# Mutating a minibinder against a universal stress protein

The target is a universal stress protein from Sphaerotilaceae, or possibly one domain of it.

Target sequence: MYRNILVPLDGSETALRGLREALRLAEHRPSTLHLLHVLADYPLMVEMSRGVDFEVSRQRLRQHGAQVLAVGERLAAQAGIECRSTVCEAQGQRVADLIVAEARQQHCGLIVIGSHGRRGVGHALLGSDAELVARLAPMPVLLVKGASDSGHAE

Starting binder, a 94-residue minibinder: QEDRAHVRNESVVDGKTEVKEWEMPASLVPGGFNPRDSFKDRPNIRFDEEDNTWILDSSFGSVELRRLSDDEILVTIRFPALGIEYFPTFRRVQ

Predicted starting complex, target first:
Amino acid sequence: MYRNILVPLDGSETALRGLREALRLAEHRPSTLHLLHVLADYPLMVEMSRGVDFEVSRQRLRQHGAQVLAVGERLAAQAGIECRSTVCEAQGQRVADLIVAEARQQHCGLIVIGSHGRRGVGHALLGSDAELVARLAPMPVLLVKGASDSGHAE
Amino acid sequence: QEDRAHVRNESVVDGKTEVKEWEMPASLVPGGFNPRDSFKDRPNIRFDEEDNTWILDSSFGSVELRRLSDDEILVTIRFPALGIEYFPTFRRVQ
Repeated sequence: MYRNILVPLDGSETALRGLREALRLAEHRPSTLHLLHVLADYPLMVEMSRGVDFEVSRQRLRQHGAQVLAVGERLAAQAGIECRSTVCEAQGQRVADLIVAEARQQHCGLIVIGSHGRRGVGHALLGSDAELVARLAPMPVLLVKGASDSGHAE
Repeated sequence: QEDRAHVRNESVVDGKTEVKEWEMPASLVPGGFNPRDSFKDRPNIRFDEEDNTWILDSSFGSVELRRLSDDEILVTIRFPALGIEYFPTFRRVQ
């Protein structure tokens, strides 16, 4: 069904749950996973703190993003599933806007995104990006929740 | 001719703290000491009215800009996965 599947990755266990579900959906199918890592809006971070030298931070952020994608690429390769990776820097856009834009650009028929599932005080502590993606996306979105989505304490 | 600002930045990198100070034109201070007008149309910045703070969050870091007064801004920048923090304070030179 889904030829192209977008999977946002940020290095969290939550994002990895999304990736593992996307790998299961792609198993034994001619699907391609599009792995996306969104860097922060670095120009805006500079604007909010003008004069501070961020070059070390920028270098480390890029290295971190590359490591996040390398983990995803390794998992896809181990499953025999084709993937492509993209790093995207926000430039005034919300992370959710960039996720939806990449899914459209790559002609993805599905976005699979991990959702924070731990509940505090009786409601979900969901990542705002995942919820916003689900609201904005013109294609199906699969929110992948953890075992503790039902409010189970840990 | 142009108003000046004093900047004091504390940077913490790999647990090691460094402090630097300098001056800059007040117009180049974040938000020009008027972050409400400067950041009002930025969809990825949220405003915390209780703390008078503008916040840019992401999965790997955050910037919080707090307006302490008409003449003083405190910024906190955190990258937890990188072990890096910055705490610049901007104060208008009187």

The site centers on the target's helical Leu44, Met45, Glu47 and Met48 and the following loop, which includes Ser49, Arg50, Val52 and Phe54. The target's Ala40 and Asp41 lie just before this stretch, and its Arg60, Leu61 and His64 follow in a helix.

All structures here, and all verdicts on binding, are computed rather than measured. Each candidate mutates the best binder so far, called the parent, and is compared with it.

## Candidate 1: Asn44Gly + Tyr86Glu

The binder's loop residue Asn44 hydrogen-bonds to target Asp41. Its strand residue Tyr86 lies against target Val52, Phe54 and Ser57, and hydrogen-bonds to that serine. The thing to know about this pair is that it greatly weakens the predicted interaction.

No reliable pose emerges, and the parent stays. A charged glutamate is probably a poor substitute for a ring on this largely nonpolar patch, though the mutations are not separated here.

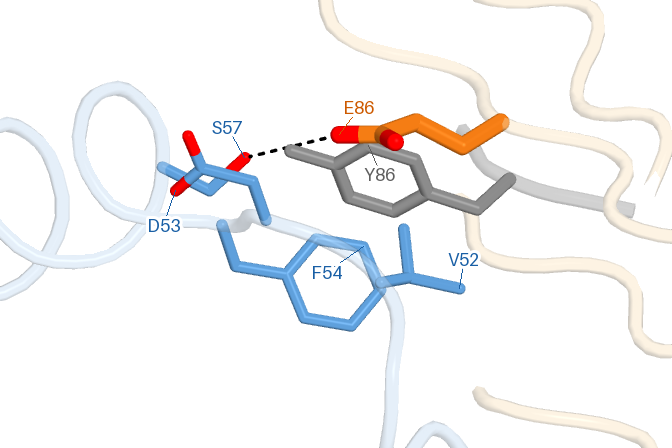
Tyr86Glu beside target Val52, Asp53, Phe54 and Ser57, with the old side chain gray, the new one orange and target residues blue. Only one of the repeated predictions is pictured each time, with dashes for its possible hydrogen bonds; the text goes by what most predictions agree on, which may be fewer bonds.

## Candidate 2: Leu28Tyr

Leu28, in a binder loop, rests against target Arg50. Applied to the parent, Leu28Tyr is predicted to be roughly binding-neutral.

Tyr28 makes a backbone hydrogen bond with Arg50 in place of the packing, apparently an even trade. The parent keeps leucine.

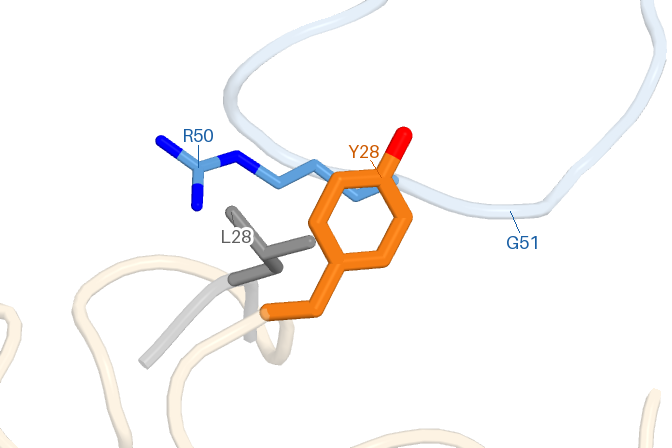
Leu28Tyr with target Arg50 and Gly51.

## Candidate 3: Pro30Glu + Val63Ile

The binder's loop residue Pro30 touches target Met48 and Ser49, and its strand residue Val63 touches target Met45 and Met48. With both mutations present, the binder's hold is expected to loosen.

Glu30 finds no stable partner, while Ile63 still meets both methionines. The binder's Phe39, Ile45 and Leu56 lose contact with target Glu47, Met48 and Met45, respectively. Either the added charge or the extra bulk may unsettle packing along this helix. Neither is kept.

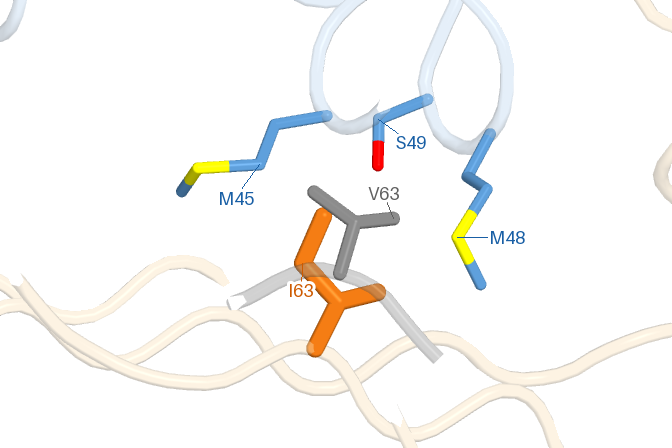
Val63Ile with target Met45, Met48 and Ser49.

## Candidate 4: Phe60Ser

Phe60, in a binder loop, sits against target His37, Ala40 and Leu61. Swapped into the parent, Phe60Ser boosts predicted binding.

Ser60 hydrogen-bonds to the backbone of target Ala40. The binder's Asn44, Val75 and Phe79 gain contacts with target Gly92, Ser49 and Phe54, respectively, while its Leu82 and Ile84 lose some around target Arg60. A small hydroxyl side chain seems to suit this exposed backbone better than a ring, perhaps letting the binder reseat. This becomes the parent.

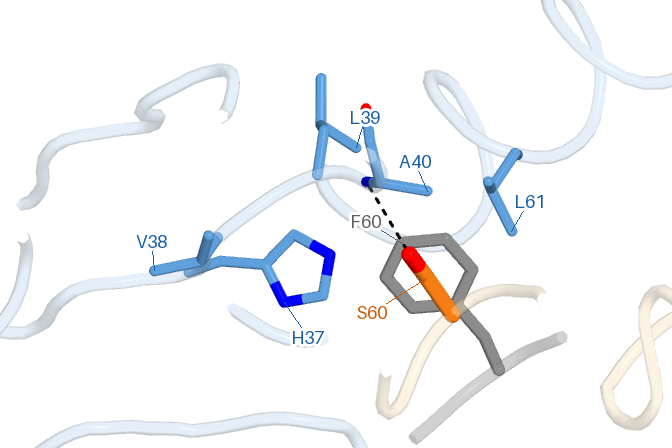
Phe60Ser with target His37, Val38, Leu39, Ala40 and Leu61.

## Candidate 5: Leu28Arg + Phe79Ile

The binder's Leu28 now only grazes target Arg50, while its strand residue Phe79 nestles among target Met45, Phe54, Ser57 and Leu61. The variant's predicted binding falls far short of the parent's.

The complex has no dependable pose, and both mutations are dropped. Isoleucine may fail to span the hydrophobic patch that the ring covers, and Arg28 could also repel target Arg50.

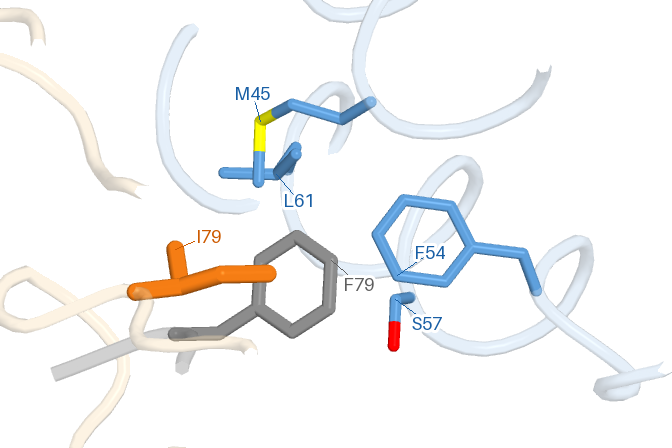
Phe79Ile with target Met45, Phe54, Ser57 and Leu61.

## Candidate 6: Asp14Gly + Arg42Glu

Both binder loop residues form salt bridges, Asp14 with target Arg60 and Arg42 with target Glu47. The notable thing about this pair is that it sharply weakens the modelled interaction.

Gly14 has no lasting contact, and Glu42 merely rests on target Leu44. The neighboring binder residues Pro43 and Asn44 lose packing on the target's Gly92–Arg94 loop. Removing the bridges and putting an acid near Glu47 plausibly explains the drop, though each mutation's share is unknown. The parent stands.

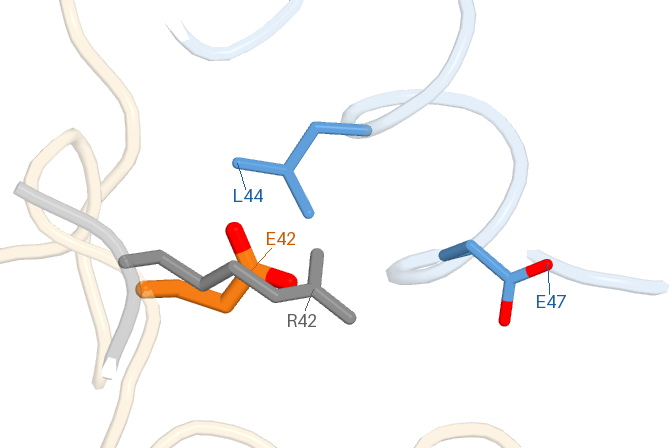
Arg42Glu with target Leu44 and Glu47.

## Candidate 7: Pro30Phe + Ile84Gln

The binder's Pro30 contacts target Met48 and Ser49, and its strand residue Ile84 just brushes target Ser57 and Arg60. Applied to the parent, the pair is about neutral for predicted binding.

Phe30 makes no persistent contact, while Gln84 hydrogen-bonds to target Ser57. Gains and losses may cancel. Since Pro30's packing can go without a net cost here, its loss alone may not explain candidate 3. Neither mutation is carried forward.

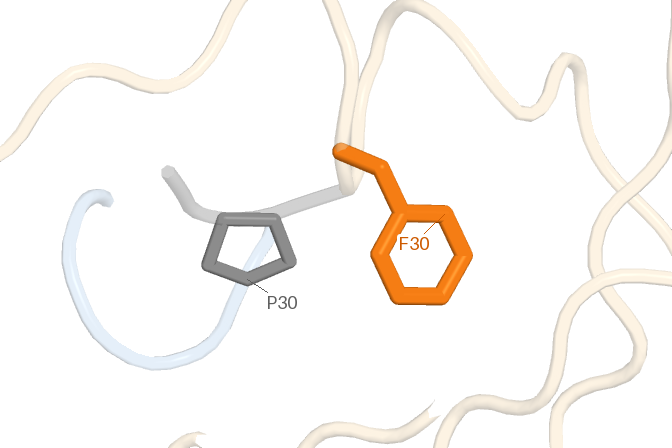
Pro30Phe, with the old binder laid onto the new pose and no target residue close enough to draw.

## Candidate 8: Asn9Met + Ser59Leu

Asn9, on the binder's first strand, skims target Val52, and the binder's loop residue Ser59 lies against target Asp10. With these mutations in place, the computed hold loosens.

Met9 packs against Val52, and Leu59 still meets Asp10. Leucine may be an awkward neighbor for a carboxylate that prefers water or polar groups, but the contacts give no clear explanation. The parent is unchanged.

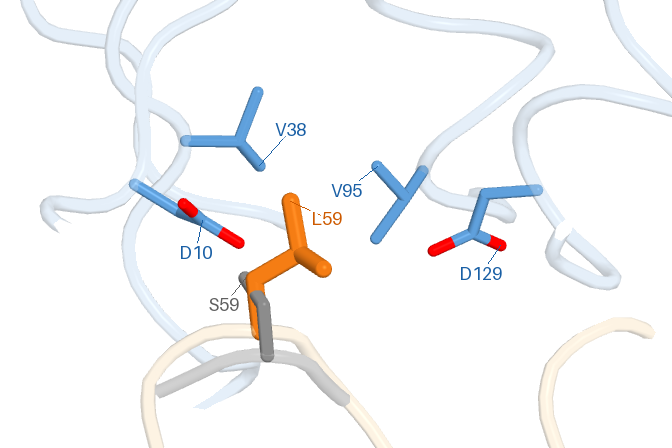
Ser59Leu with target Asp10, Val38, Val95 and Asp129.

## Candidate 9: Leu82Asp + Phe90Tyr

The binder's loop residue Leu82 leans on target Ser57, Arg60 and Leu61, while its strand residue Phe90 hardly reaches target Ser49 and Arg50. Swapped into the parent, the pair boosts modelled binding.

Asp82 stays against target Arg60, where a negative charge should be welcome. Tyr90 packs on target Arg50 and hydrogen-bonds to the backbone of Ser49 and Arg50, so its added hydroxyl plausibly anchors that loop. The gain belongs to the pair, and both enter the parent.

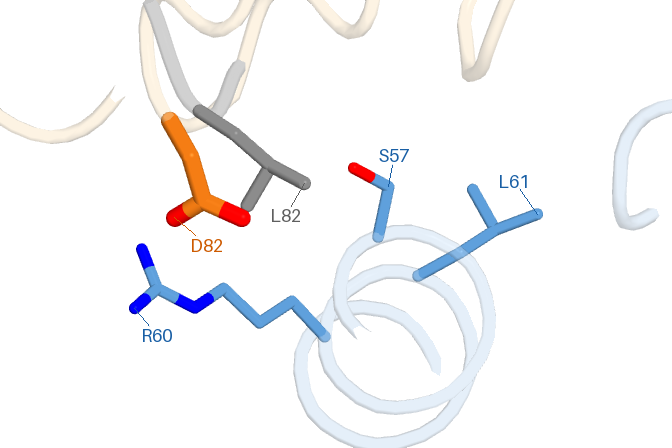
Leu82Asp with target Ser57, Arg60 and Leu61.

## Candidate 10: Ser62Asp + Phe79Ala

The binder's strand residue Ser62 has only marginal contact with target Met45, while its Phe79 covers target Met45, Phe54, Ser57 and Leu61. In the prediction, this variant underperforms the parent by a wide margin.

Ala79 reaches only Leu61. Asp62 and the binder's Asp57 form salt bridges with target Arg119, but these apparently cannot make up for the lost packing. As in candidate 5, removal of the ring is the likely but unisolated cause. Both mutations are discarded.

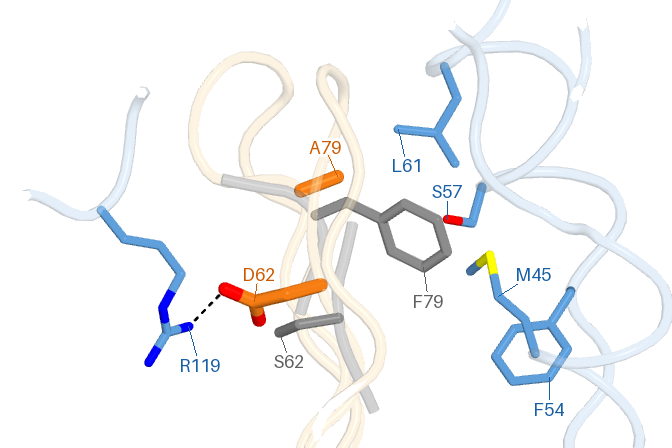
Phe79Ala + Ser62Asp with target Met45, Phe54, Ser57, Leu61 and Arg119.

## Candidate 11: Asn44Gly + Asp82Leu

The binder's Asn44 hydrogen-bonds to target Asp41 and the Gln93 backbone, and lies along the target's Gly92–Arg94 loop. Its Asp82 touches target Arg60. The point to note is that this pair leaves the predicted interaction about where it was.

Gly44 scarcely meets the loop, and Leu82 regains target Ser57 and Leu61. Unless the effects cancel, neither asparagine nor aspartate is essential. That hints at Tyr86Glu as the main liability in candidate 1 and Phe90Tyr as the main asset in candidate 9. The parent stays.

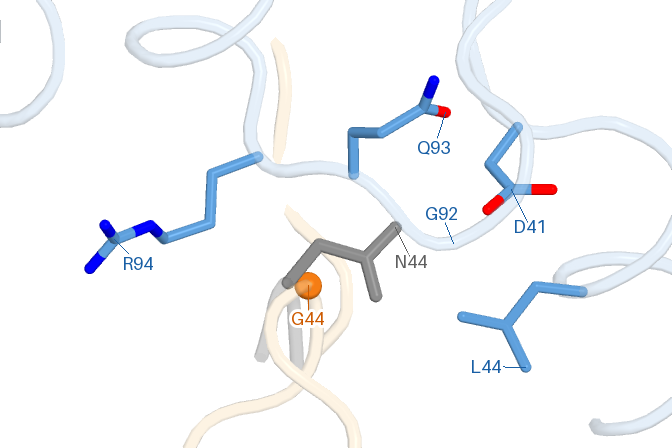
Asn44Gly with target Asp41, Leu44, Gly92, Gln93 and Arg94.

## Candidate 12: Val75Ser

Val75, on a binder strand, sits at the limit of contact with target Met48 and Ser49. Applied to the parent, Val75Ser is computed to be essentially binding-neutral.

Ser75 hydrogen-bonds to the Met48 backbone, while the binder's Ile77 loses target Phe54. The new bond may only repay that loss and the cost of shedding water. The parent retains valine.

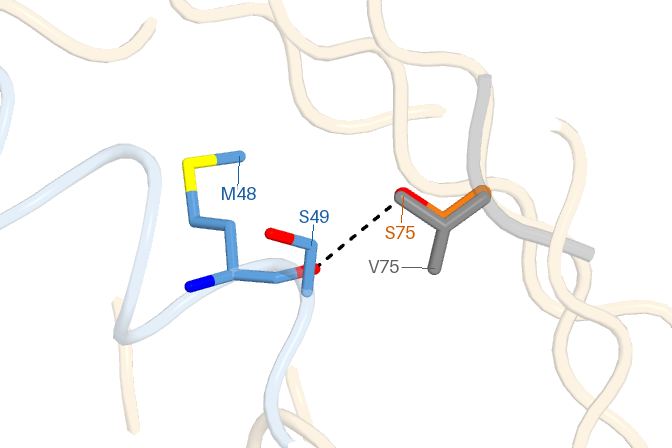
Val75Ser with target Met48 and Ser49.

## Candidate 13: Val75Ser + Pro88Leu

The binder's Val75 again lies just at the edge of target Met48 and Ser49, and its strand residue Pro88 touches target Val52. Provided both mutations are present, the hold is predicted to tighten.

Ser75 repeats its backbone bond, and Leu88 covers both Ser49 and Val52. The binder's Phe79 gains target Tyr42 and Val56, although its Asp14 loses the bridge to target Arg60. Because Val75Ser alone is neutral, the gain points to Pro88Leu, possibly helped by the serine. Leucine reaches farther and probably buries more of the loop. Both join the parent.

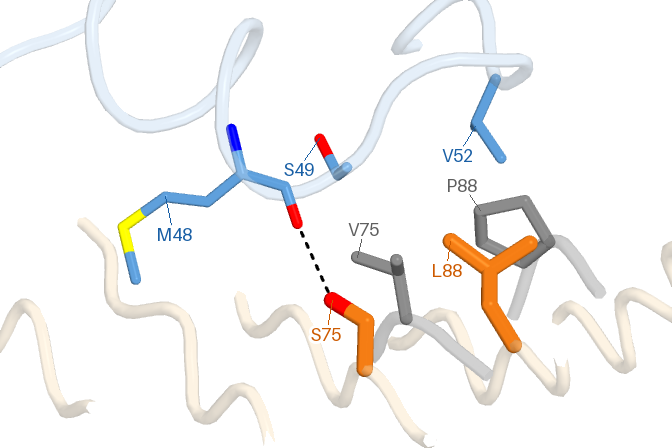
Pro88Leu + Val75Ser with target Met48, Ser49 and Val52.

## Candidate 14: Pro43Asn + Ser59Thr

In the binder's loops, Pro43 rests on target Arg94 and Ser59 on target Asp10. Swapped into the parent, the pair severely impairs predicted binding.

Both new residues keep those partners and add backbone hydrogen bonds, Asn43 to target Gly92 and Thr59 to target Asp10. However, the binder's Asn44 loses target Gly92 and Gln93, and its Leu56 loses target Asp41. Lost proline rigidity or crowding at position 59 might contribute, but the contacts do not account for so large a drop. Neither is kept.

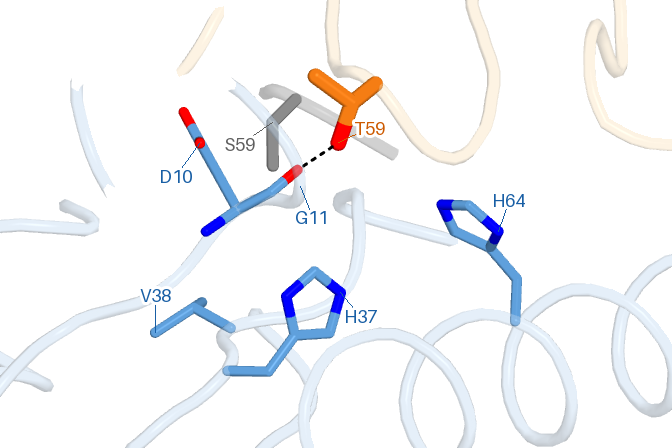
Ser59Thr with target Asp10, Gly11, His37, Val38 and His64.

## Candidate 15: Asn44Ile + Leu88Phe

The binder's Asn44 bonds to target Asp41 and touches target Gly92 and Gln93, while its Leu88 covers target Ser49 and Val52. The variant's modelled binding greatly underperforms the parent's.

No trustworthy pose forms. Since glycine was tolerated at position 44, the lost hydrogen bond seems an insufficient reason. Branched isoleucine may fit poorly in these polar surroundings, or phenylalanine may overfill position 88. The parent remains.

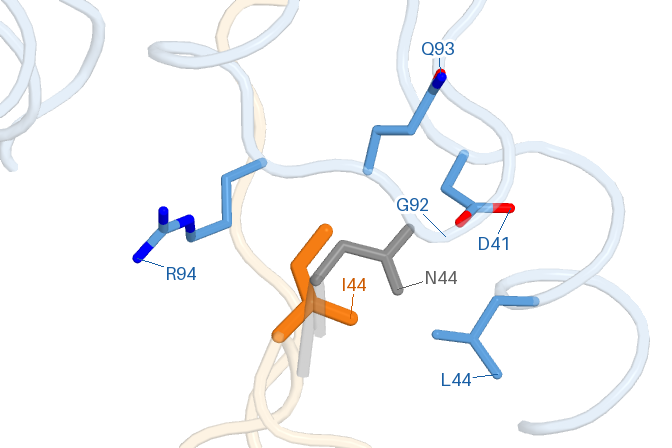
Asn44Ile with target Asp41, Leu44, Gly92, Gln93 and Arg94.

## Candidate 16: Gly61Ser + Leu65Asn

On the same binder strand, Gly61 lightly touches target Ala40 and Met45, and Leu65 packs against target Met48. What matters about this pair is that it substantially weakens the predicted interaction.

The pose shifts, and neither new residue holds a contact. The binder's Ser60 also loses its bond to target Ala40. Asparagine probably makes a poor cover for methionine, and serine may crowd a spot that suits glycine. Both are dropped.

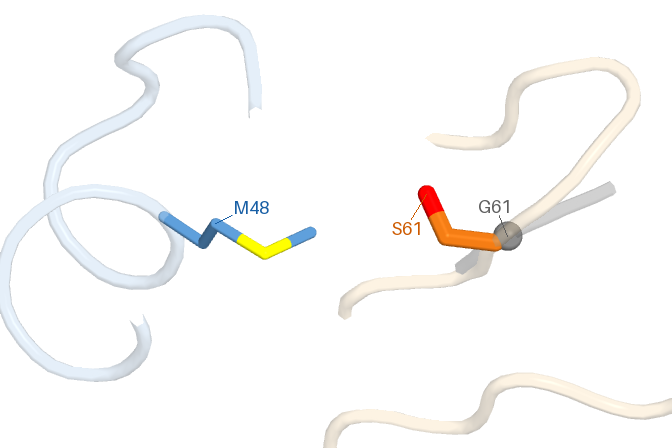
Gly61Ser near target Met48, with the old binder laid onto the new pose.

## The resulting design

The best design is candidate 13, carrying Phe60Ser + Val75Ser + Leu82Asp + Pro88Leu + Phe90Tyr. Its interface is confidently modelled, and it is predicted to bind far better than the starting binder.

Final sequence: QEDRAHVRNESVVDGKTEVKEWEMPASLVPGGFNPRDSFKDRPNIRFDEEDNTWILDSSSGSVELRRLSDDEILSTIRFPADGIEYFLTYRRVQ

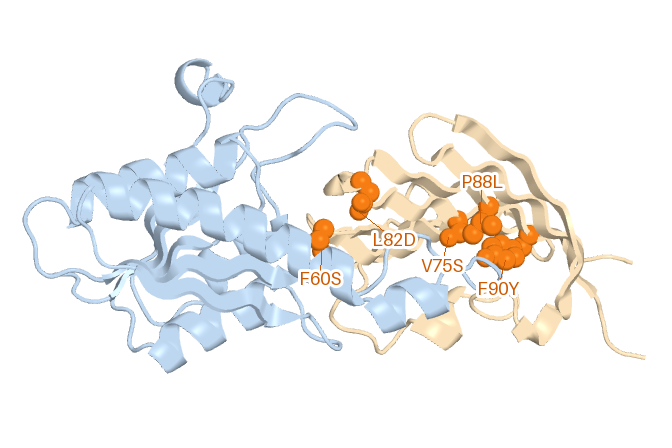
The whole final complex, with the target pale blue, the binder pale orange and side chains that differ from the start as orange spheres.

## What this target wants

The predictions favor a hydrophobic center. The binder's Ile45, Leu56, Val63 and Leu65 enclose the target's Leu44, Met45 and Met48. An aromatic ring at binder position 79 spans target Met45, Phe54 and Leu61, while the binder's Tyr86 and Leu88 cover target Val52 and its neighbors.

Around this center, they favor hydroxyls that reach target backbone, with binder Ser60 at Ala40 and binder Tyr90 at Arg50. The binder's Arg42 pairs with target Glu47. Its Asp82 ends up bonded to target Arg60 and His64, though leucine also appears workable there. Binder positions 28, 75 and 84 tolerate some change.

The predictions argue against shrinking the binder's Phe79, putting acids at its positions 42 or 86, making Leu65 polar, or enlarging Ser59, Gly61 or Leu88. These warnings come from paired mutations, so individual blame is uncertain. New hydrogen bonds and salt bridges do not by themselves improve predicted binding, especially when existing packing is lost.